# Changing a nanobody against a MIP18 family-like protein

The target, a MIP18 family-like domain-containing protein from Candidatus Micrarchaeota: MLTKKDVVDVLMGCKDPELDADIVNLGLIYGISIAEGKDVKVTLTMTSAMCPVTSLILADAQLRLEGLPGVGKVELDLVWDPMWNPDMMSDELKYRNT

The starting nanobody: QVQLQESGGGLVQAGGSLRLSCAVSGSISSSNDMDWYRQAPGKQRELVASLIPSGFTLYADSVKGRFTITRDNAKNTVYLQMNSLKPEDTAVYYCHALVFPRTSTGRVQEYWGQGTQVTVSS

Here is the predicted structure of the unmutated complex.
């Protein structure tokens, strides 16, 4: 049976190649829903609506989630409200250059 | 360590309202999800509501429009306002936290409260 933790652990492998940081630490994951212990829906955003690597990140996340043992359907729901901002990043990312 | 303590459960008639509270104690990083789950007798535990640090919320379809998750940072407390309650909402409600690591090599930490019983009579 899949858990929210299983999904987050996998998504930590998904990097935004322009920011050299994973989408979890960037604060891009807005929600995770798991139905019947197998069907996964991830609500997520990007750092801007004009992010040029959006399709790459979505494809990477889709493939990684589809690789989870026992996973059923995988749905990625890209949303823009609320708009992402840098305060959503983990403390490590916010302060990695200080 | 992080500890989660639920309160506010009880017996209520259908159509009524309850507000659950989850007091958070201990050290918790800024990067976390706060969730409410519920488990009815003989059923699997299910996600009811989720709140991320940005204020974005996610609800199970069965509770949309009736339940609201909020957070009071000054009191370090998360709430679940439950309106228009139905007998089907009868369950033990659990507060849950996922704390995201500061690095991509760190581990997600998971915390559960002990649960509070909500019983909705017809």
């Amino acid at each position: 049976m899949l858990t929210k933790k299983d999904v987050v652990d996998v998504l930590m492998g998904c990097k935004d190649p322009e920011l050299d940081a994973d989408i979890v630490n960037l604060g891009l994951i807005y929600g995770i829903s798991i139905a019947e212990g197998k069907d996964v829906k991830v609500t997520l955003t990007m750092t801007s609506a004009m992010c040029p690597v959006t399709s790459l990140i979505l494809a990477d996340a889709q493939l990684r989630l589809e690789g989870l043992p026992g996973v059923g359907k995988v749905e990625l729901d890209l949303v823009w409200d609320p708009m992402w901002n840098p305060d959503m990043m983990s403390d490590e990312l916010k302060y990695r250059n200080t | 360590q992080v500890q989660l303590q639920e309160s506010g459960g009880g017996l209520v008639q259908a159509g009524g309202s309850l507000r659950l509270s989850c007091a958070v104690s201990g050290s918790i990083s800024s990067s976390n999800d706060m969730d409410w789950y519920r488990q009815a007798p003989g059923k699997q535990r299910e996600l009811v509501a989720s709140l991320i640090p940005s204020g974005f919320t996610l609800y199970a379809d069965s509770v949309k429009g009736r339940f609201t998750i909020t957070r009071d940072n000054a009191k370090n407390t998360v709430y679940l306002q439950m309106n228009s309650l139905k007998p089907e909402d009868t369950a033990v409600y659990y507060c849950h936290a996922l704390v995201f690591p500061r690095t991509s090599t760190g581990r997600v930490q998971e915390y559960w409260g002990q649960g509070t019983q909500v019983t909705v009579s017809s």

The target site includes charged helical residues (Lys4, Lys5, Asp9, Asp87), nonpolar helical residues (Val8, Met12, Val24, Met88), a strand from Tyr30 to Ser33, and loop residues such as Pro82 and Ser90. The starting nanobody has no reliably modelled position on the target.

Every structure, gain and loss described here is a computational estimate, not a measurement. Numbering runs sequentially along each chain, without an antibody scheme. Residues are the binder's unless assigned to the target, and each variant is built from and compared with the running best.

## Ile52Val and Leu98Tyr

What follows from shortening a CDR2 side chain and making one in CDR3 aromatic?

Prediction: Ile52Val with Leu98Tyr is expected to be damaging. Neither design settles reliably on the target, so contacts cannot say why. The start remains the running best.

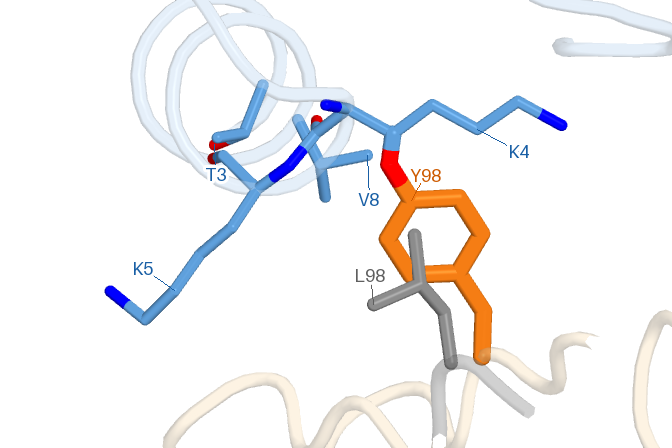
Leu98Tyr near target Lys4, Lys5 and Val8, with the old side chain gray, the new one orange and target residues blue. Here and below, any dashes link polar atoms that lie close in one sampled model; only those that persist from model to model count as bonds in the text.

## Asp35Glu and Gly106Asp

How does the nanobody fare with a longer acid in CDR1 and an extra one in CDR3?

Prediction: Asp35Glu with Gly106Asp is predicted to be damaging, and both are dropped. The binding arrangement is still too uncertain to interpret.

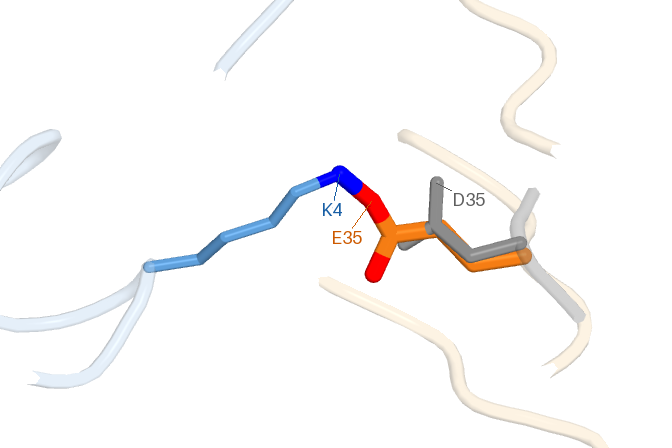
Asp35Glu beside target Lys4.

## Asp33Val and Thr103Tyr

What if CDR1 trades an acid for valine while CDR3 takes a tyrosine?

Prediction: Asp33Val and Thr103Tyr together are computed to be damaging, again without dependable contacts to explain it. The starting sequence stays.

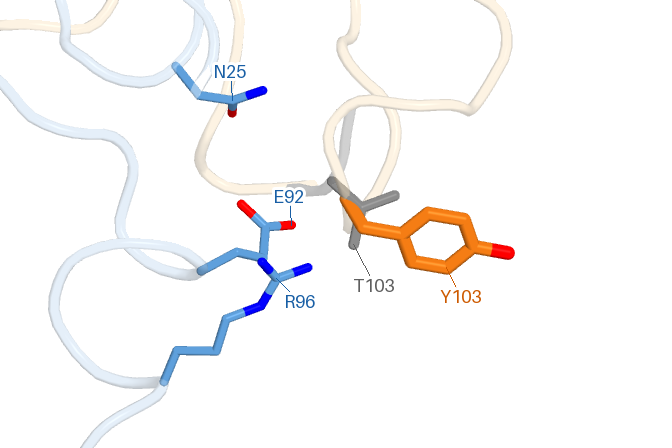
Thr103Tyr with target Asn25, Glu92 and Arg96.

## Pro53Asn and Arg107Lys

What comes of replacing a CDR2 proline and exchanging basic residues in CDR3?

Prediction: Pro53Asn with Arg107Lys is predicted to be advantageous and becomes the running best. A credible pose appears, with Asn53 grazing target Val24 and Met88, and Lys107 just reaching target Asp9. Removing proline may let CDR2 adopt a more suitable backbone, but neither change can be credited separately.

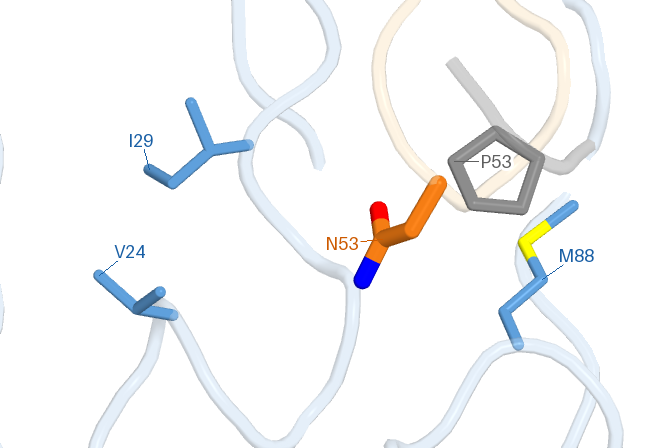
Pro53Asn with target Val24, Ile29 and Met88.

## Leu98Gln

How does a polar side chain of similar size compare with this CDR3 leucine?

Prediction: Leu98Gln is predicted to be severely damaging, so leucine stays. Leu98 rests against target Lys4 and Lys5, whereas the glutamine variant has no dependable pose. Lysine carries its charge on a long hydrocarbon stem, which probably suits leucine better than an amide that needs hydrogen-bond partners.

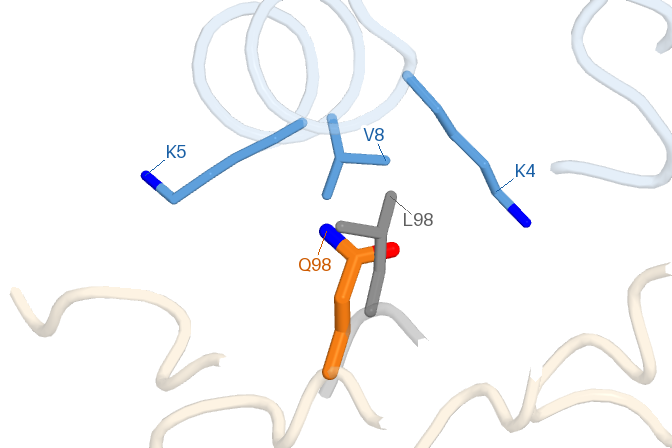
Leu98Gln with target Lys4, Lys5 and Val8.

## Gly55Arg

What happens when a CDR2 glycine acquires a long, charged side chain?

Prediction: Gly55Arg is expected to be advantageous and joins the running best. Glycine makes no lasting contact, while arginine lies against target Met88. The benefit plausibly comes from covering this nonpolar residue, as no salt bridge is seen.

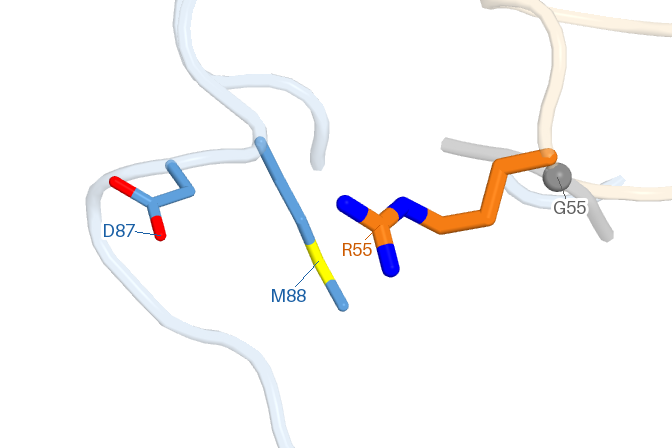
Gly55Arg with target Asp87 and Met88.

## Phe56Trp and Glu110Val

What is the effect of a larger ring in CDR2 and one less acid in CDR3?

Prediction: Phe56Trp with Glu110Val is computed to be highly damaging and is discarded. Beforehand, Phe56 nestles against target Tyr30, Pro82 and Met88, and Glu110 against target Lys5. Afterwards the nanobody cannot be placed reliably. Crowding by tryptophan, loss of an acid near lysine, or both could be responsible.

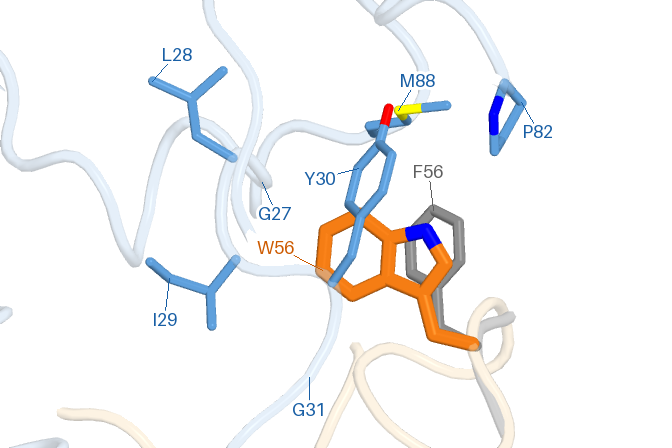
Phe56Trp, laid onto the earlier design's pose, with target Tyr30, Pro82 and Met88.

## Ser30Asp

Does it matter whether this CDR1 position carries a hydroxyl or a carboxylate?

Prediction: Ser30Asp is predicted to be damaging, and serine is retained. Ser30 touches and hydrogen-bonds to target Asp91, but aspartate holds no steady contact. A hydroxyl can donate a hydrogen bond to that acid, whereas another carboxylate cannot and is probably repelled.

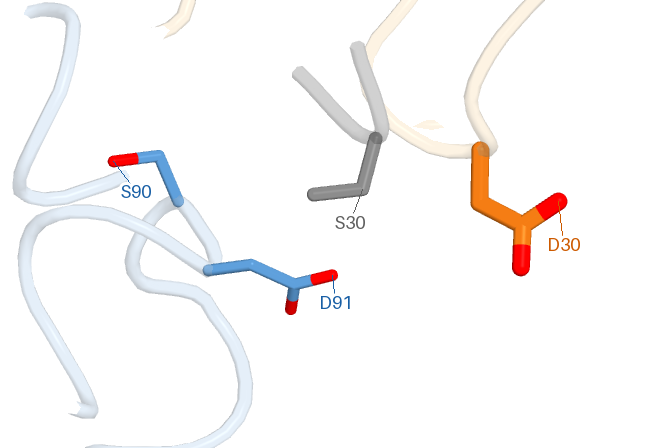
Ser30Asp with target Ser90 and Asp91.

## Asp33Leu and Ser104Arg

What results from removing a negative charge in CDR1 and adding a positive one in CDR3?

Prediction: Asp33Leu with Ser104Arg is expected to be damaging, so neither is kept. Asp33 forms a salt bridge with target Lys4, which leucine merely leans on. Ser104 skims target Met12 and Asp22. Arginine instead makes a salt bridge to target Asp20 and a hydrogen bond to its backbone, but also approaches the positive target residues Lys15 and Arg96. Repulsion and the lost bridge may outweigh the new bonds.

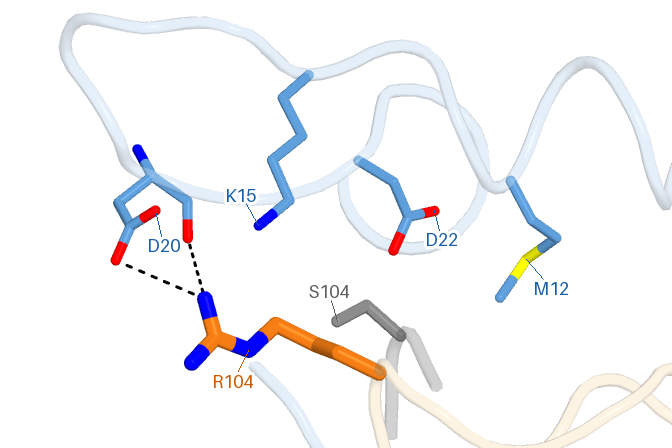
Ser104Arg with target Met12, Lys15, Asp20 and Asp22.

## Arg55Gly and Phe56Trp

How does tryptophan fare when its neighbor returns to glycine?

Prediction: Arg55Gly with Phe56Trp is predicted to be strongly damaging, leaving the running best unchanged. Both positions lose touch with target Met88, although tryptophan still meets target Tyr30 and Pro82. Undoing the earlier arginine gain probably accounts for some of the cost, and tryptophan's share is uncertain.

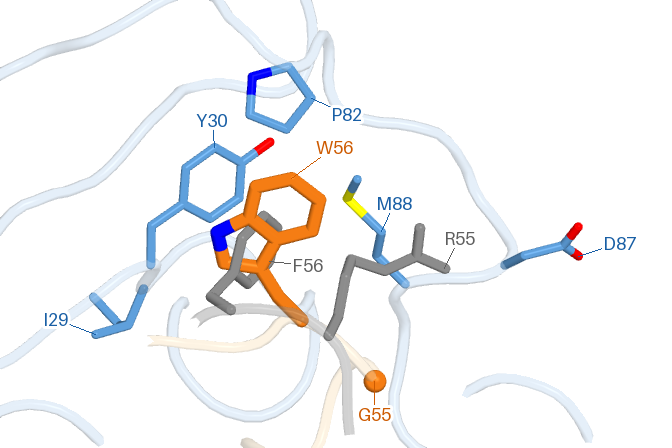
Arg55Gly and Phe56Trp with target Tyr30, Pro82, Asp87 and Met88.

## Ser30Ala and Asp35Gly

What if two polar CDR1 side chains are made smaller?

Prediction: Ser30Ala with Asp35Gly is computed to be severely damaging and is set aside. In the running best, Ser30 hydrogen-bonds to target Asp91 and Asp35 forms a salt bridge with target Lys4. Neither replacement has the group needed for its bond, which may explain why the pose becomes uncertain.

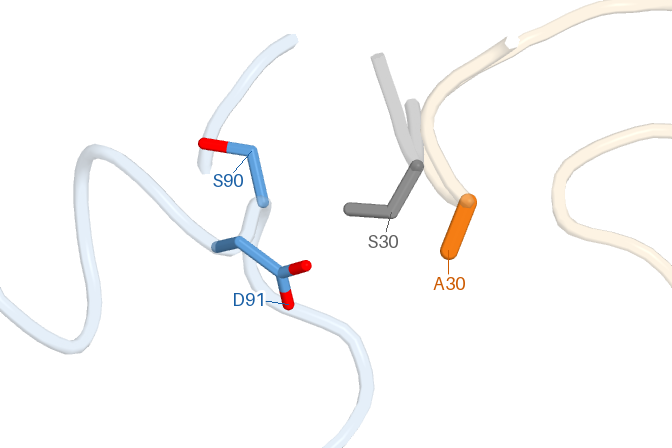
Ser30Ala with target Ser90 and Asp91.

## Phe56Leu and Glu110Asp

How do smaller residues perform when one stays nonpolar and the other stays acidic?

Prediction: Phe56Leu with Glu110Asp is predicted to be very damaging and is not adopted. Leucine retains target Tyr30 and Pro82 as neighbors but loses Met88, while aspartate, like glutamate, lies against target Lys5. Leucine may fill the space less well than a ring, though this modest contact difference does not fully explain so large a loss.

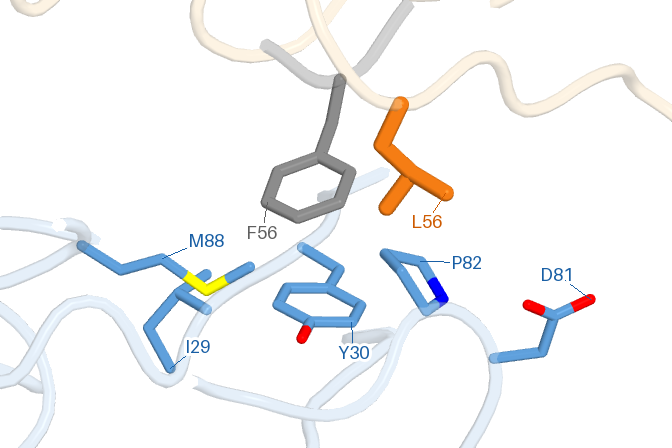
Phe56Leu with target Tyr30, Pro82 and Met88.

## Thr57Ala

What does trimming this CDR2 threonine do?

Prediction: Thr57Ala is expected to be advantageous and is carried forward. Neither residue consistently touches the target, so the contacts at this position offer no explanation. An indirect effect on the loop is possible.

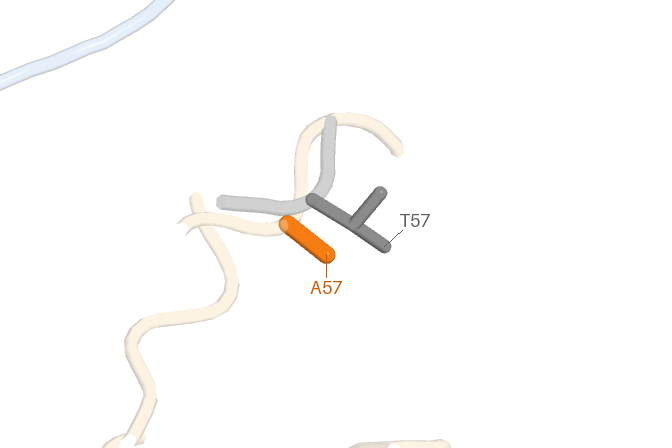
Thr57Ala, with no target residue close enough to be drawn.

## Phe56Tyr

What difference does a hydroxyl on the CDR2 ring make?

Prediction: Phe56Tyr is predicted to be severely damaging, so phenylalanine stays. In the current running best, Phe56 sits against target Tyr30 and Pro82. Tyrosine meets target Pro82 and Met88 instead, and binder Arg55 loses a hydrogen bond to the backbone of target Asp87. Accommodating the hydroxyl seems to shift the ring and disturb its neighbor.

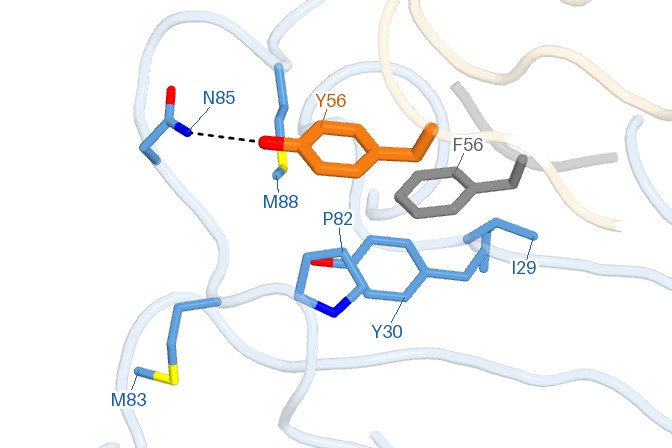
Phe56Tyr with target Tyr30, Pro82 and Met88.

## Asn32Asp and Asp35Ile

What if CDR1 gains an acid at one position and gives one up at another?

Prediction: Asn32Asp with Asp35Ile is computed to be highly damaging, and both are dropped. Asn32 has no stable target contact to lose, but Asp35 pairs with the charge of target Lys4. The variant has no trustworthy pose, suggesting that the new acid cannot substitute for the old.

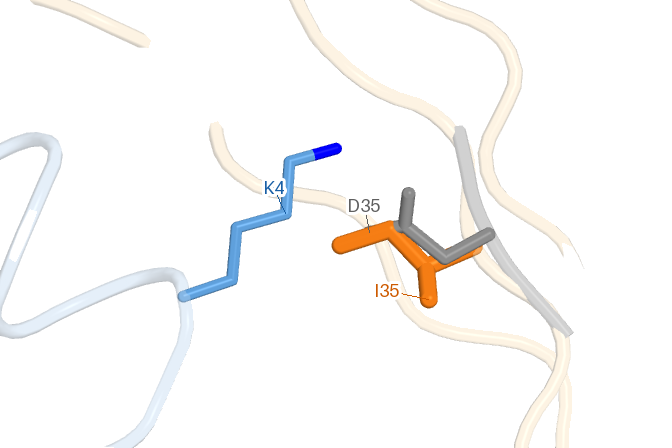
Asp35Ile, laid onto the earlier design's pose, with target Lys4.

## Asp35Leu

How does a similarly shaped but uncharged residue behave at position 35?

Prediction: Asp35Leu alone is predicted to be severely damaging, and aspartate remains. The salt bridge to target Lys4 is removed, and the nanobody no longer docks convincingly. This change isolates position 35 and suggests that a well-placed carboxylate matters there, consistent with the losses in every paired variant that replaces Asp35.

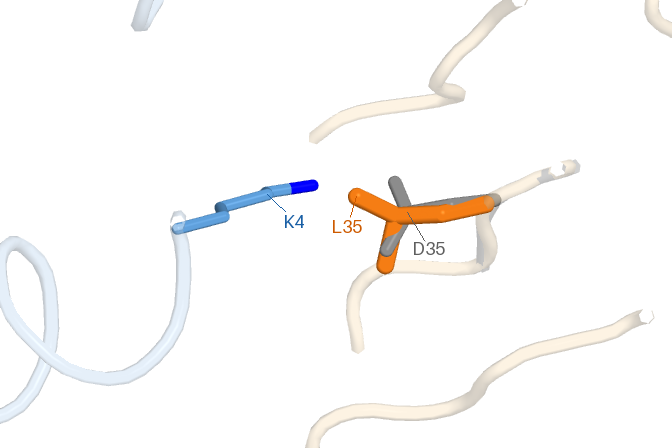
Asp35Leu, laid onto the earlier design's pose, with target Lys4.

## Ser31Thr and Asn32Tyr

What follows from enlarging two adjacent CDR1 residues?

Prediction: Ser31Thr with Asn32Tyr is predicted to be advantageous and becomes the running best. Position 31 gives up its contact with target Ser90, while position 32, previously unengaged, now presses against target Val8 and Val24. Elsewhere, Phe100 gains contact with target Asn25 and Ser90, and Lys107 replaces Val108 in packing against target Asp9. Covering the valines with a ring is a plausible source of the gain, although tyrosine is not tested alone.

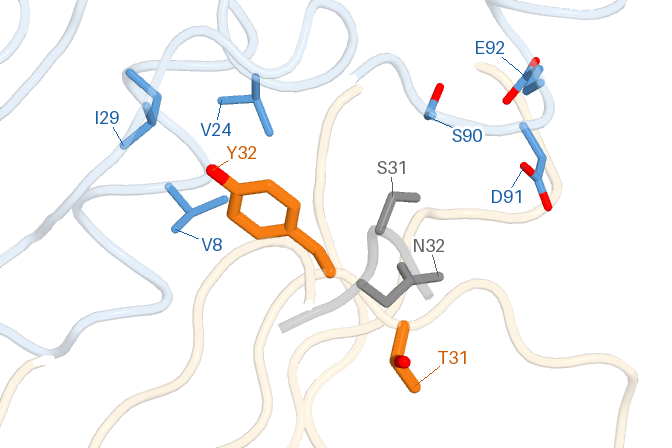
Ser31Thr and Asn32Tyr with target Val8, Val24 and Ser90.

## Leu58Asp and Gln109Glu

How does the design respond to new acids in CDR2 and CDR3?

Prediction: Leu58Asp with Gln109Glu is expected to be damaging and is not kept. Leu58 only brushes target Ile32 and Ser33, whereas aspartate lies against target Gly31 and Ile32 and hydrogen-bonds to the latter's backbone. Position 109 has no steady contact either way.

Binder Asp35 and Tyr37 gain contacts with target Lys4, as does binder Leu47 with target Ile34. However, Tyr32 leaves target Val8 and Val24, and Phe56 leaves target Met88. The new contacts apparently fail to repay the lost nonpolar packing.

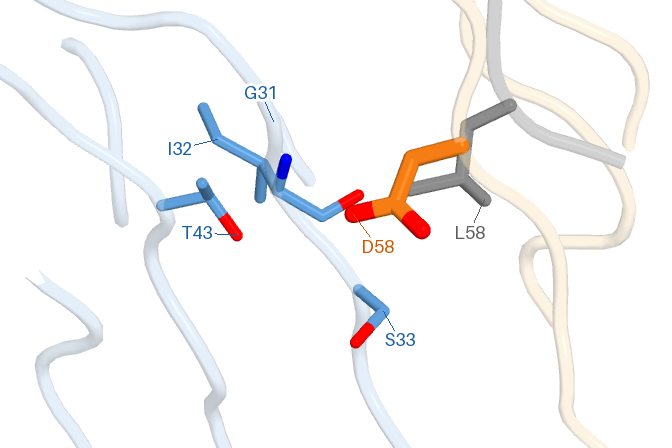
Leu58Asp with target Gly31, Ile32, Ser33 and Thr43.

## Ser31Thr, Asn32Tyr, Pro53Asn, Gly55Arg, Thr57Ala and Arg107Lys

The overall best design carries these six changes. Together they are predicted to be strongly advantageous over the start, and the interface is modelled with confidence.

Its sequence: QVQLQESGGGLVQAGGSLRLSCAVSGSISSTYDMDWYRQAPGKQRELVASLINSRFALYADSVKGRFTITRDNAKNTVYLQMNSLKPEDTAVYYCHALVFPRTSTGKVQEYWGQGTQVTVSS

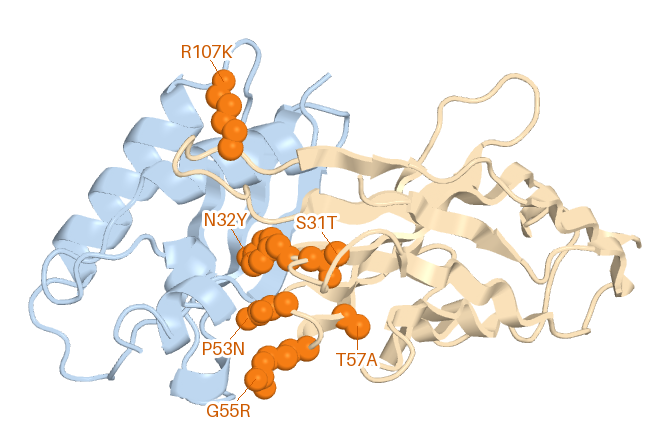
The whole final complex, with the target pale blue, the binder pale orange and side chains that differ from the start as orange spheres.

## What this target wants from a binder

The predictions favor acidic and polar partners around target Lys4: salt bridges from Asp33 and Asp35, and a hydrogen bond from Ser50. Nonpolar Leu98 covers target Lys4, Lys5 and Val8. Nearby, Glu110 meets target Lys5, and the backbone of Val108 hydrogen-bonds to target Lys5 and Asp9.

They also favor aromatic rings on the nonpolar patches, with Phe56 against target Tyr30, Pro82 and Met88, Tyr32 over target Val8 and Val24, and Phe100 beside target Val24. In CDR2, Ile52 lies along the target strand, while Asn53 and the long Arg55 hydrogen-bond to the target backbone at Met88 and Asp87, respectively.

The predictions argue against removing the acid at position 35, making position 98 polar, or placing an acid at position 30 opposite target Asp91. Every variant that replaces Phe56 fares much worse, even with tyrosine. Added polar bonds appear a poor bargain when they bring like charges together or displace established packing.